# Nanobody design review: a COQ10 START domain protein

The target is the coenzyme Q-binding protein COQ10 START domain-containing protein from Herpotrichiellaceae.

Target sequence: MPSVYTSLRLPAPPQQIWDILTDFEHYSEWNPVIQSISGEQCTNGRLHLQMKNPRTSKVRKSDPIIKNWSPVCHLHWRARPFDLPGLFTEYHHFILQPSADGMSTDFEHFELFSGIFAYLIKYIRKITYSDREDAFNAMNDALKKRAGHPRK

Starting nanobody, numbered sequentially rather than by an antibody scheme: DVQLVESGGGSVQAGGSLRLSCAASGKTSDLIIMGWFRQAPGKEREGVAAGSTFGDRTYYADSVKGRFTVSLDNAENTVYLQMNSLKPEDTALYYCAALVEIKDPGNYFANYDYWGQGTQVTVSS

All structures and effects on binding are computed predictions, not measurements.

## Step 1: CDR3

The binder changes are E to S at position 101, I to P at 102 and D to R at 104. E101 hydrogen-bonds to target N68 and S70, I102 rests against target I95, and D104 grazes target C73.

Predicted target engagement is greatly reduced relative to the starting design. No reliable binding position emerges. Proline may distort the loop, though any of the changes could be responsible.

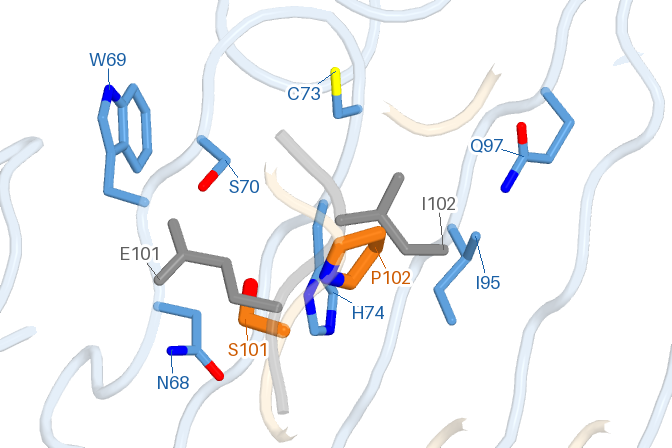
I to P at 102 and E to S at 101 on the earlier pose, with old side chains gray, new ones orange and target residues, including N68, S70 and I95, blue. The close-ups each come from a single predicted structure, whose polar contacts are dashed; the text counts only contacts that most of the models share.

## Step 2: CDR1 and CDR2

The binder takes S to V at position 29, G to W at 55 and R to Y at 57. S29 touches target M1, G55 brushes target Y5, and R57 forms a salt bridge with target E108.

Compared with the starting design, this binder shows a large loss of predicted affinity. Its placement is uncertain, but tyrosine cannot replace the charge pairing, a plausible cost.

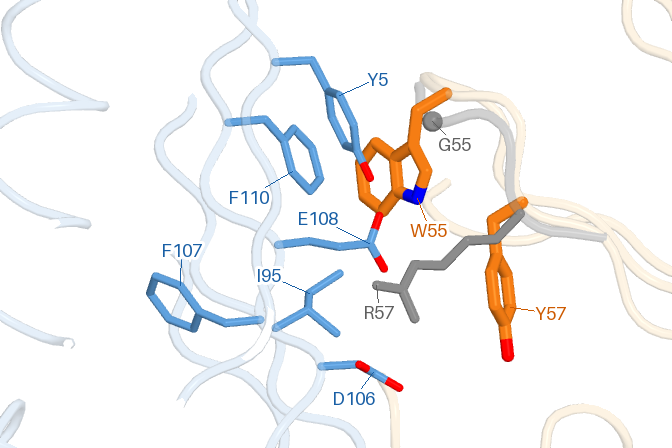
R to Y at 57 and G to W at 55, overlaid on the earlier pose near target Y5 and E108.

## Step 3: CDR2 and CDR3

This step changes binder F to W at position 54, I to R at 102 and D to S at 104. F54 lies against target Y5 and F110, I102 meets target I95, and D104 skims target C73.

Following these changes, the binder is expected to bind far less tightly. It finds no dependable pose. A larger ring and a new charge may each disturb hydrophobic packing.

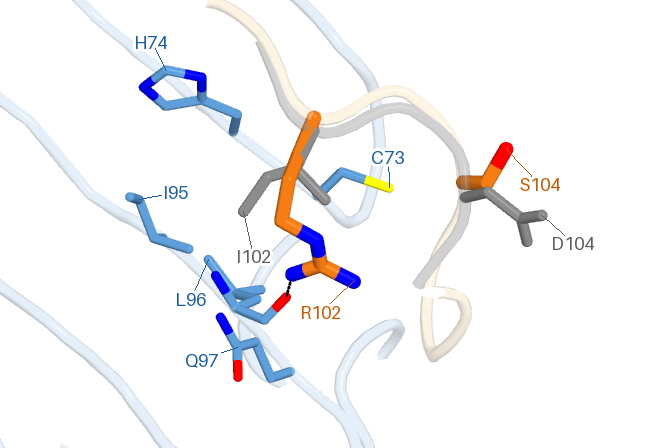
I to R at 102 and D to S at 104, beside target C73 and I95.

## Step 4: CDR3

The binder changes are I to N at position 102 and Y to R at 108, whose original side chains contact target I95 and Q97 respectively.

Modelled engagement falls far below that of the starting design, with no trustworthy complex to inspect. Both changes trade packing surface for more polar groups, and asparagine is probably a poor partner for target I95.

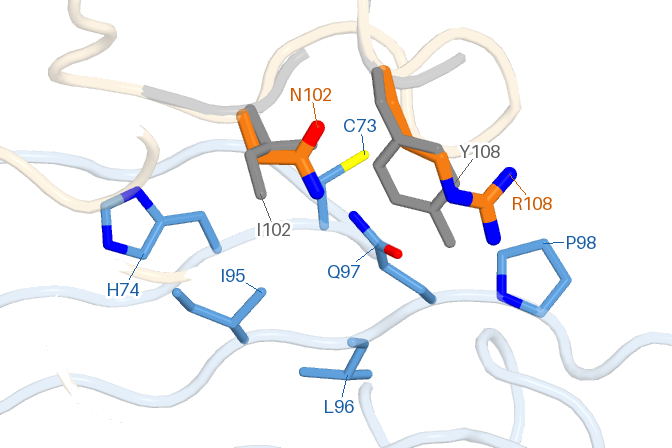
I to N at 102 and Y to R at 108, near target I95 and Q97.

## Step 5: CDR2 and CDR3

The binder takes G to Y at position 55 and P to F at 105. G55 lightly touches target Y5, while P105 sits against target C73 and P98.

Against the starting design, this binder shows a steep drop in computed affinity. Its docking is unresolved. The added rings may crowd the interface, or replacing glycine and proline may reshape the loops.

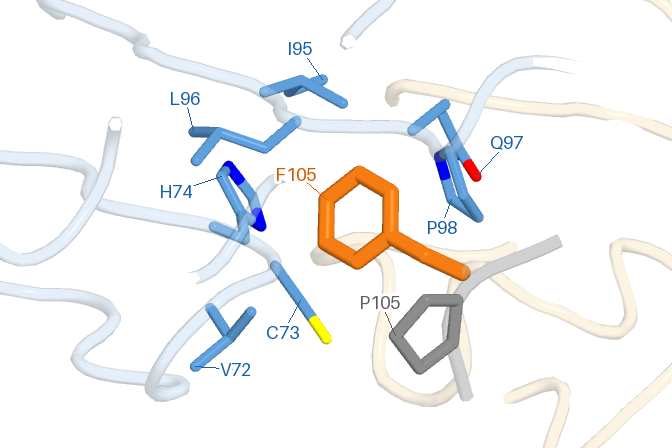
P to F at 105, overlaid on the earlier pose beside target C73 and P98.

## Step 6: CDR2 and CDR3

This step changes binder F to Y at position 54 and E to N at 101. F54 contacts target Y5 and F110, and E101 hydrogen-bonds to target N68 and S70.

With this pair, the binder is predicted to bind more tightly, and both changes carry forward. Y54 keeps its aromatic partners and adds a hydrogen bond to target E108, presumably through its hydroxyl. N101 rests on target N68 without the former hydrogen bonds. The new bond could explain the gain, but neither change is tested alone.

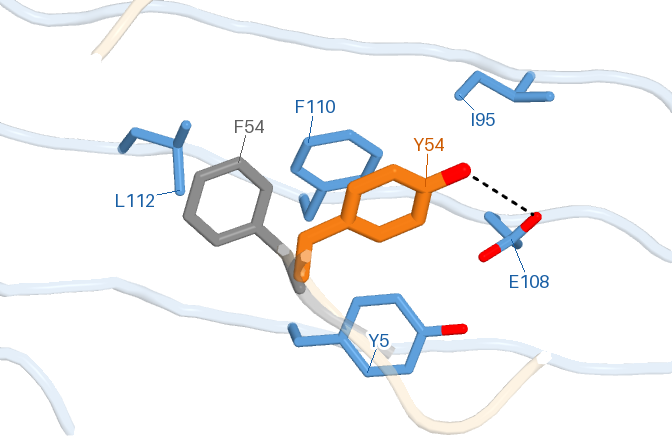
F to Y at 54, among target Y5, E108 and F110.

## Step 7: CDR1 and CDR2

The binder changes are S to G at position 29 and R to K at 57. S29 now touches target M1 and Y91, and R57 pairs with target E108.

Predicted engagement is comparable to the best design so far, and neither change is kept. K57 preserves the salt bridge, while G29 makes only glancing contact. Binder D30 gains contacts with target H76 and Y91, perhaps offsetting binder Y108 releasing target Q97.

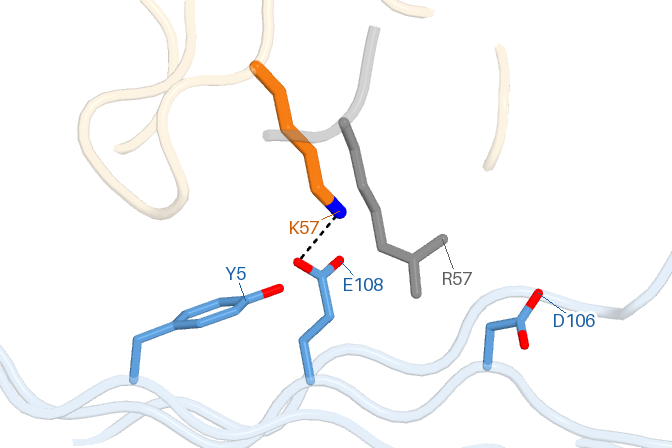
R to K at 57, near target Y5, D106 and E108.

## Step 8: CDR1 and CDR3

The binder takes S to M at position 29, I to L at 102 and K to P at 103. S29 contacts target M1 and Y91. I102 meets target C73 and I95, and its backbone bonds to target H74. K103 skims target N68, S70 and C73.

Compared with the best design so far, predicted affinity is essentially unchanged, and the variant is set aside. In a shifted pose, M29 touches target Y91 and forms a backbone hydrogen bond with target H93. L102 lies against target I95 and Q97, and P103 has no stable partner. Contacts lost at binder N101, P105 and Y108 may cancel the gains.

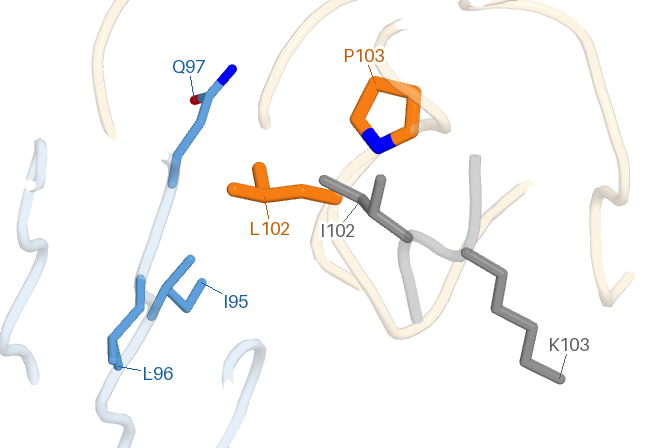
I to L at 102 and K to P at 103 near target I95 and Q97, with the old binder overlaid on the new pose.

## Step 9: CDR3

This step changes binder D to F at position 104 and G to A at 106. D104 grazes target C73, and G106 brushes target Q97 and P98.

After these changes, the binder is expected to bind less tightly than the best design so far. F104 and A106 still only skim target C73 and Q97 respectively, so the contacts do not explain the loss.

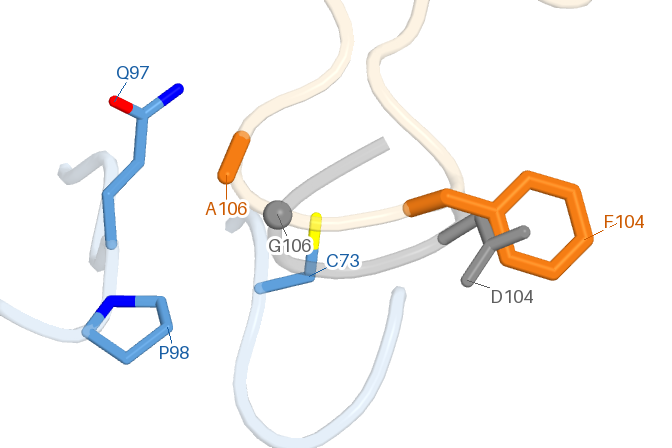
D to F at 104 and G to A at 106, beside target C73, Q97 and P98.

## Step 10: CDR2 and CDR3

The binder changes are Y to R at position 54 and K to H at 103. Y54 lies against target Y5 and F110 and bonds to target E108. K103 grazes target N68, S70 and C73.

Computed engagement is sharply reduced relative to the best design so far, leaving no credible pose. Arginine could complement target E108, but probably cannot replace the ring's packing.

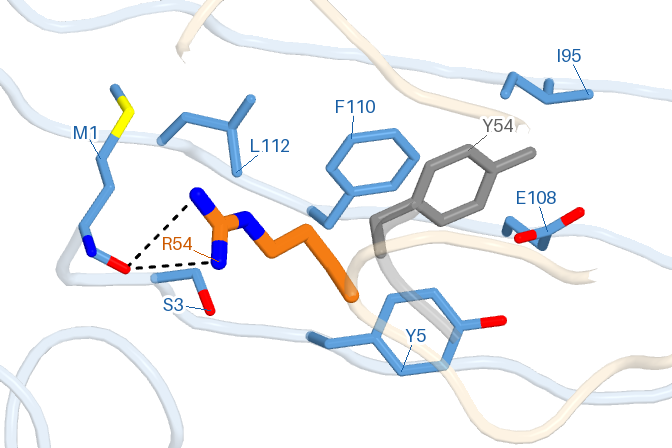
Y to R at 54, among target Y5, E108 and F110.

## Step 11: CDR2 and CDR3

The binder takes G to L at position 55, R to H at 57 and K to Y at 103. G55 brushes target Y5, R57 pairs with target E108, and K103 skims target N68, S70 and C73.

Beside the best design so far, this binder shows a large loss of modelled affinity and cannot be placed reliably. Histidine is mostly neutral, so a lost salt bridge may contribute.

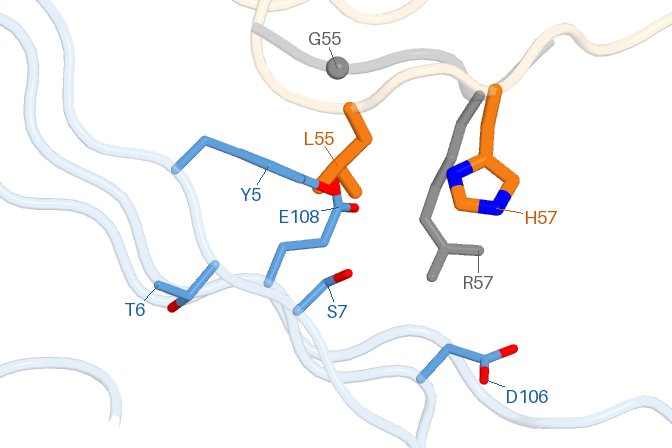
R to H at 57 and G to L at 55, overlaid on the earlier pose near target Y5 and E108.

## Step 12: All three CDRs

This step changes binder I to L at position 32, R to N at 57 and P to D at 105. The old residues contact target F110, E108 and C73 respectively.

Following these changes, predicted binding is weaker than for the best design so far. The binder docks differently, with L32 on target I127 and neither N57 nor D105 in lasting contact. Removing anchors from two loops may destabilize the original arrangement.

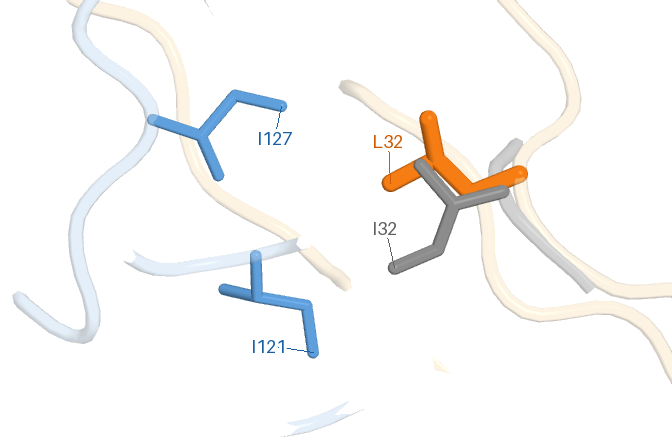
I to L at 32 near target I121 and I127, with the old binder overlaid on the new pose.

## Step 13: CDR2 and CDR3

The binder changes are G to R at position 55, I to L at 102 and K to P at 103. G55 grazes target Y5, I102 contacts target C73, H74 and I95, and K103 brushes target N68, S70 and C73.

Predicted engagement improves on the best design so far, and all three changes carry forward. The pose shifts, and R55 takes over the salt bridge to target E108 from binder R57. L102 rests on target I95 and Q97, and the P103 backbone hydrogen-bonds to the latter. Step 8 has the same CDR3 changes without a gain, which points toward R55, although that variant also differs at position 29.

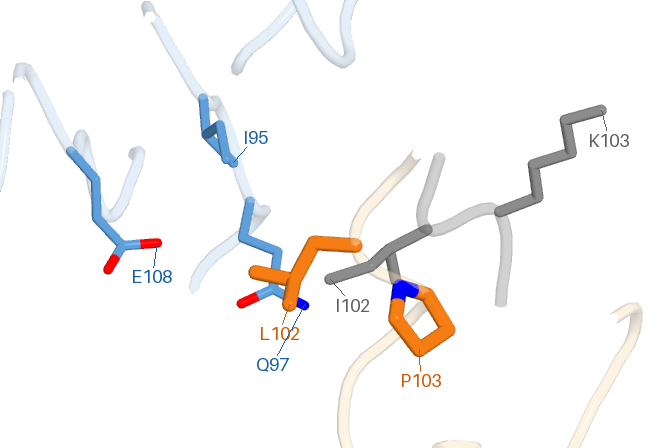
I to L at 102 and K to P at 103 with target I95, Q97 and E108, the old binder overlaid on the new pose.

## Step 14: CDR1 and CDR3

The binder takes S to T at position 29, D to Y at 30 and N to V at 101. S29 touches target Y91. D30 hydrogen-bonds to target H76, and N101 now does so to target N68, S70 and H74.

Compared with the best design so far, this binder loses much of its predicted affinity and has no dependable pose. Valine's side chain cannot hydrogen-bond, a likely cost, though the bulkier Y30 may also matter.

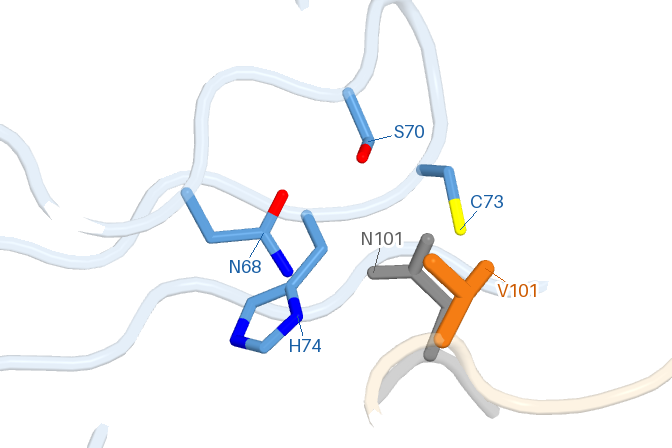
N to V at 101, overlaid on the earlier pose beside target N68, S70 and H74.

## Step 15: CDR2 and CDR3

This step changes binder Y to W at position 54, V to M at 100 and D to Q at 104. Y54 contacts target Y5, I95, E108 and F110. The V100 backbone bonds to target N68 and H74, and D104 grazes target Q97.

With these changes, the binder is expected to bind far less tightly than the best design so far. Its placement is unresolved. As in step 3, tryptophan may be too large here, though neither step isolates it.

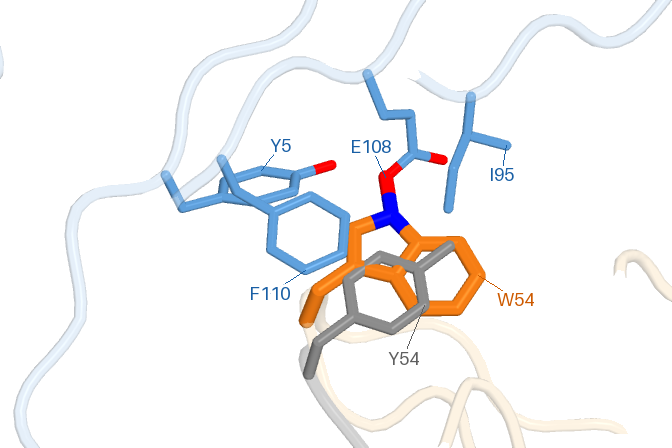
Y to W at 54, among target Y5, I95, E108 and F110.

## Step 16: CDR1 and CDR3

The binder changes are T to I at position 28, S to M at 29 and A to R at 110. Of the old residues, only S29 has a stable contact, with target Y91.

Predicted engagement is greatly improved over the best design so far, and all three changes are kept. M29 nestles among target M1, Y91, L112, F113 and S114, with a backbone hydrogen bond to target H93. Binder D30 gains a salt bridge with target R78, while binder R55 loses its bridge to target E108.

I28 and R110 have no lasting target contact, so methionine filling a largely hydrophobic patch is the likeliest explanation, though it is not isolated. M29 reaches less of that patch in step 8, suggesting that its value depends on the pose.

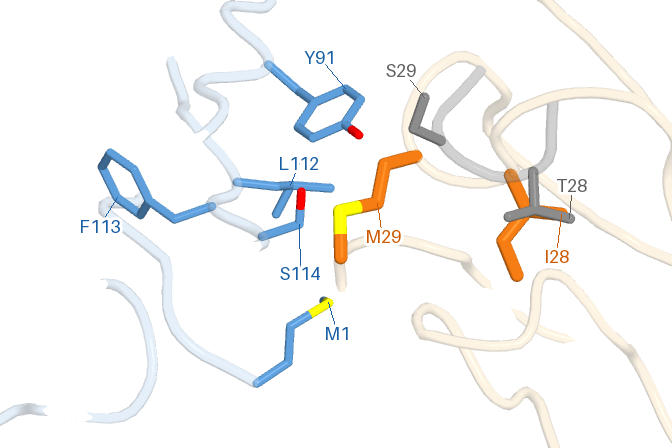
S to M at 29 and T to I at 28, with target M1, Y91, L112, F113 and S114.

## Final design

The best design overall combines steps 6, 13 and 16. Its interface is confidently modelled, and it is predicted to bind far better than the start.

Final sequence: DVQLVESGGGSVQAGGSLRLSCAASGKIMDLIIMGWFRQAPGKEREGVAAGSTYRDRTYYADSVKGRFTVSLDNAENTVYLQMNSLKPEDTALYYCAALVNLPDPGNYFRNYDYWGQGTQVTVSS

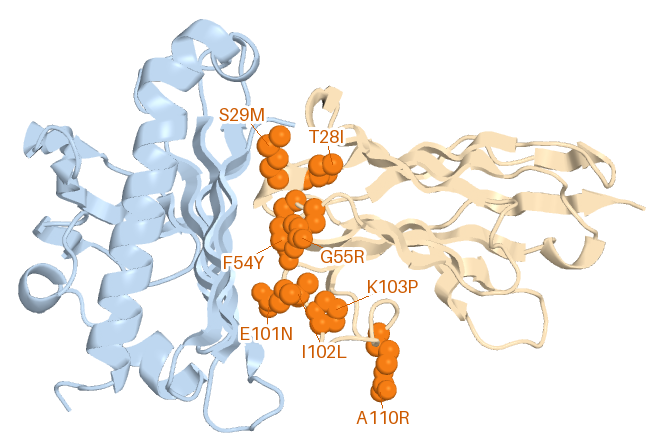
The final complex, with the target pale blue, the binder pale orange and side chains that differ from the start as orange spheres.

## What this target wants

The predictions favor a binder that spreads all three CDRs across the target's strands. In CDR1, they favor flexible, hydrophobic M29 against target Y91 and L112, and acidic D30 beside target H76 and R78. In CDR2, Y54 offers a ring to target Y5 and F110 and a hydrogen bond to target E108. Arginine suits position 55, where it ends up bonding to target Y5. In CDR3, they favor polar N101 facing target N68, S70 and H74, an aliphatic residue at 102 against target I95, and backbone hydrogen bonds from positions 100 and 103.

The cautions are tentative, because every step combines changes. On the binder, the predictions disfavor W or R at 54, large hydrophobic residues at 55, S or V at 101, and P, R or N at 102. They also go against every variant that replaces D104 or P105, or that removes the positive charge at 57 while it pairs with target E108.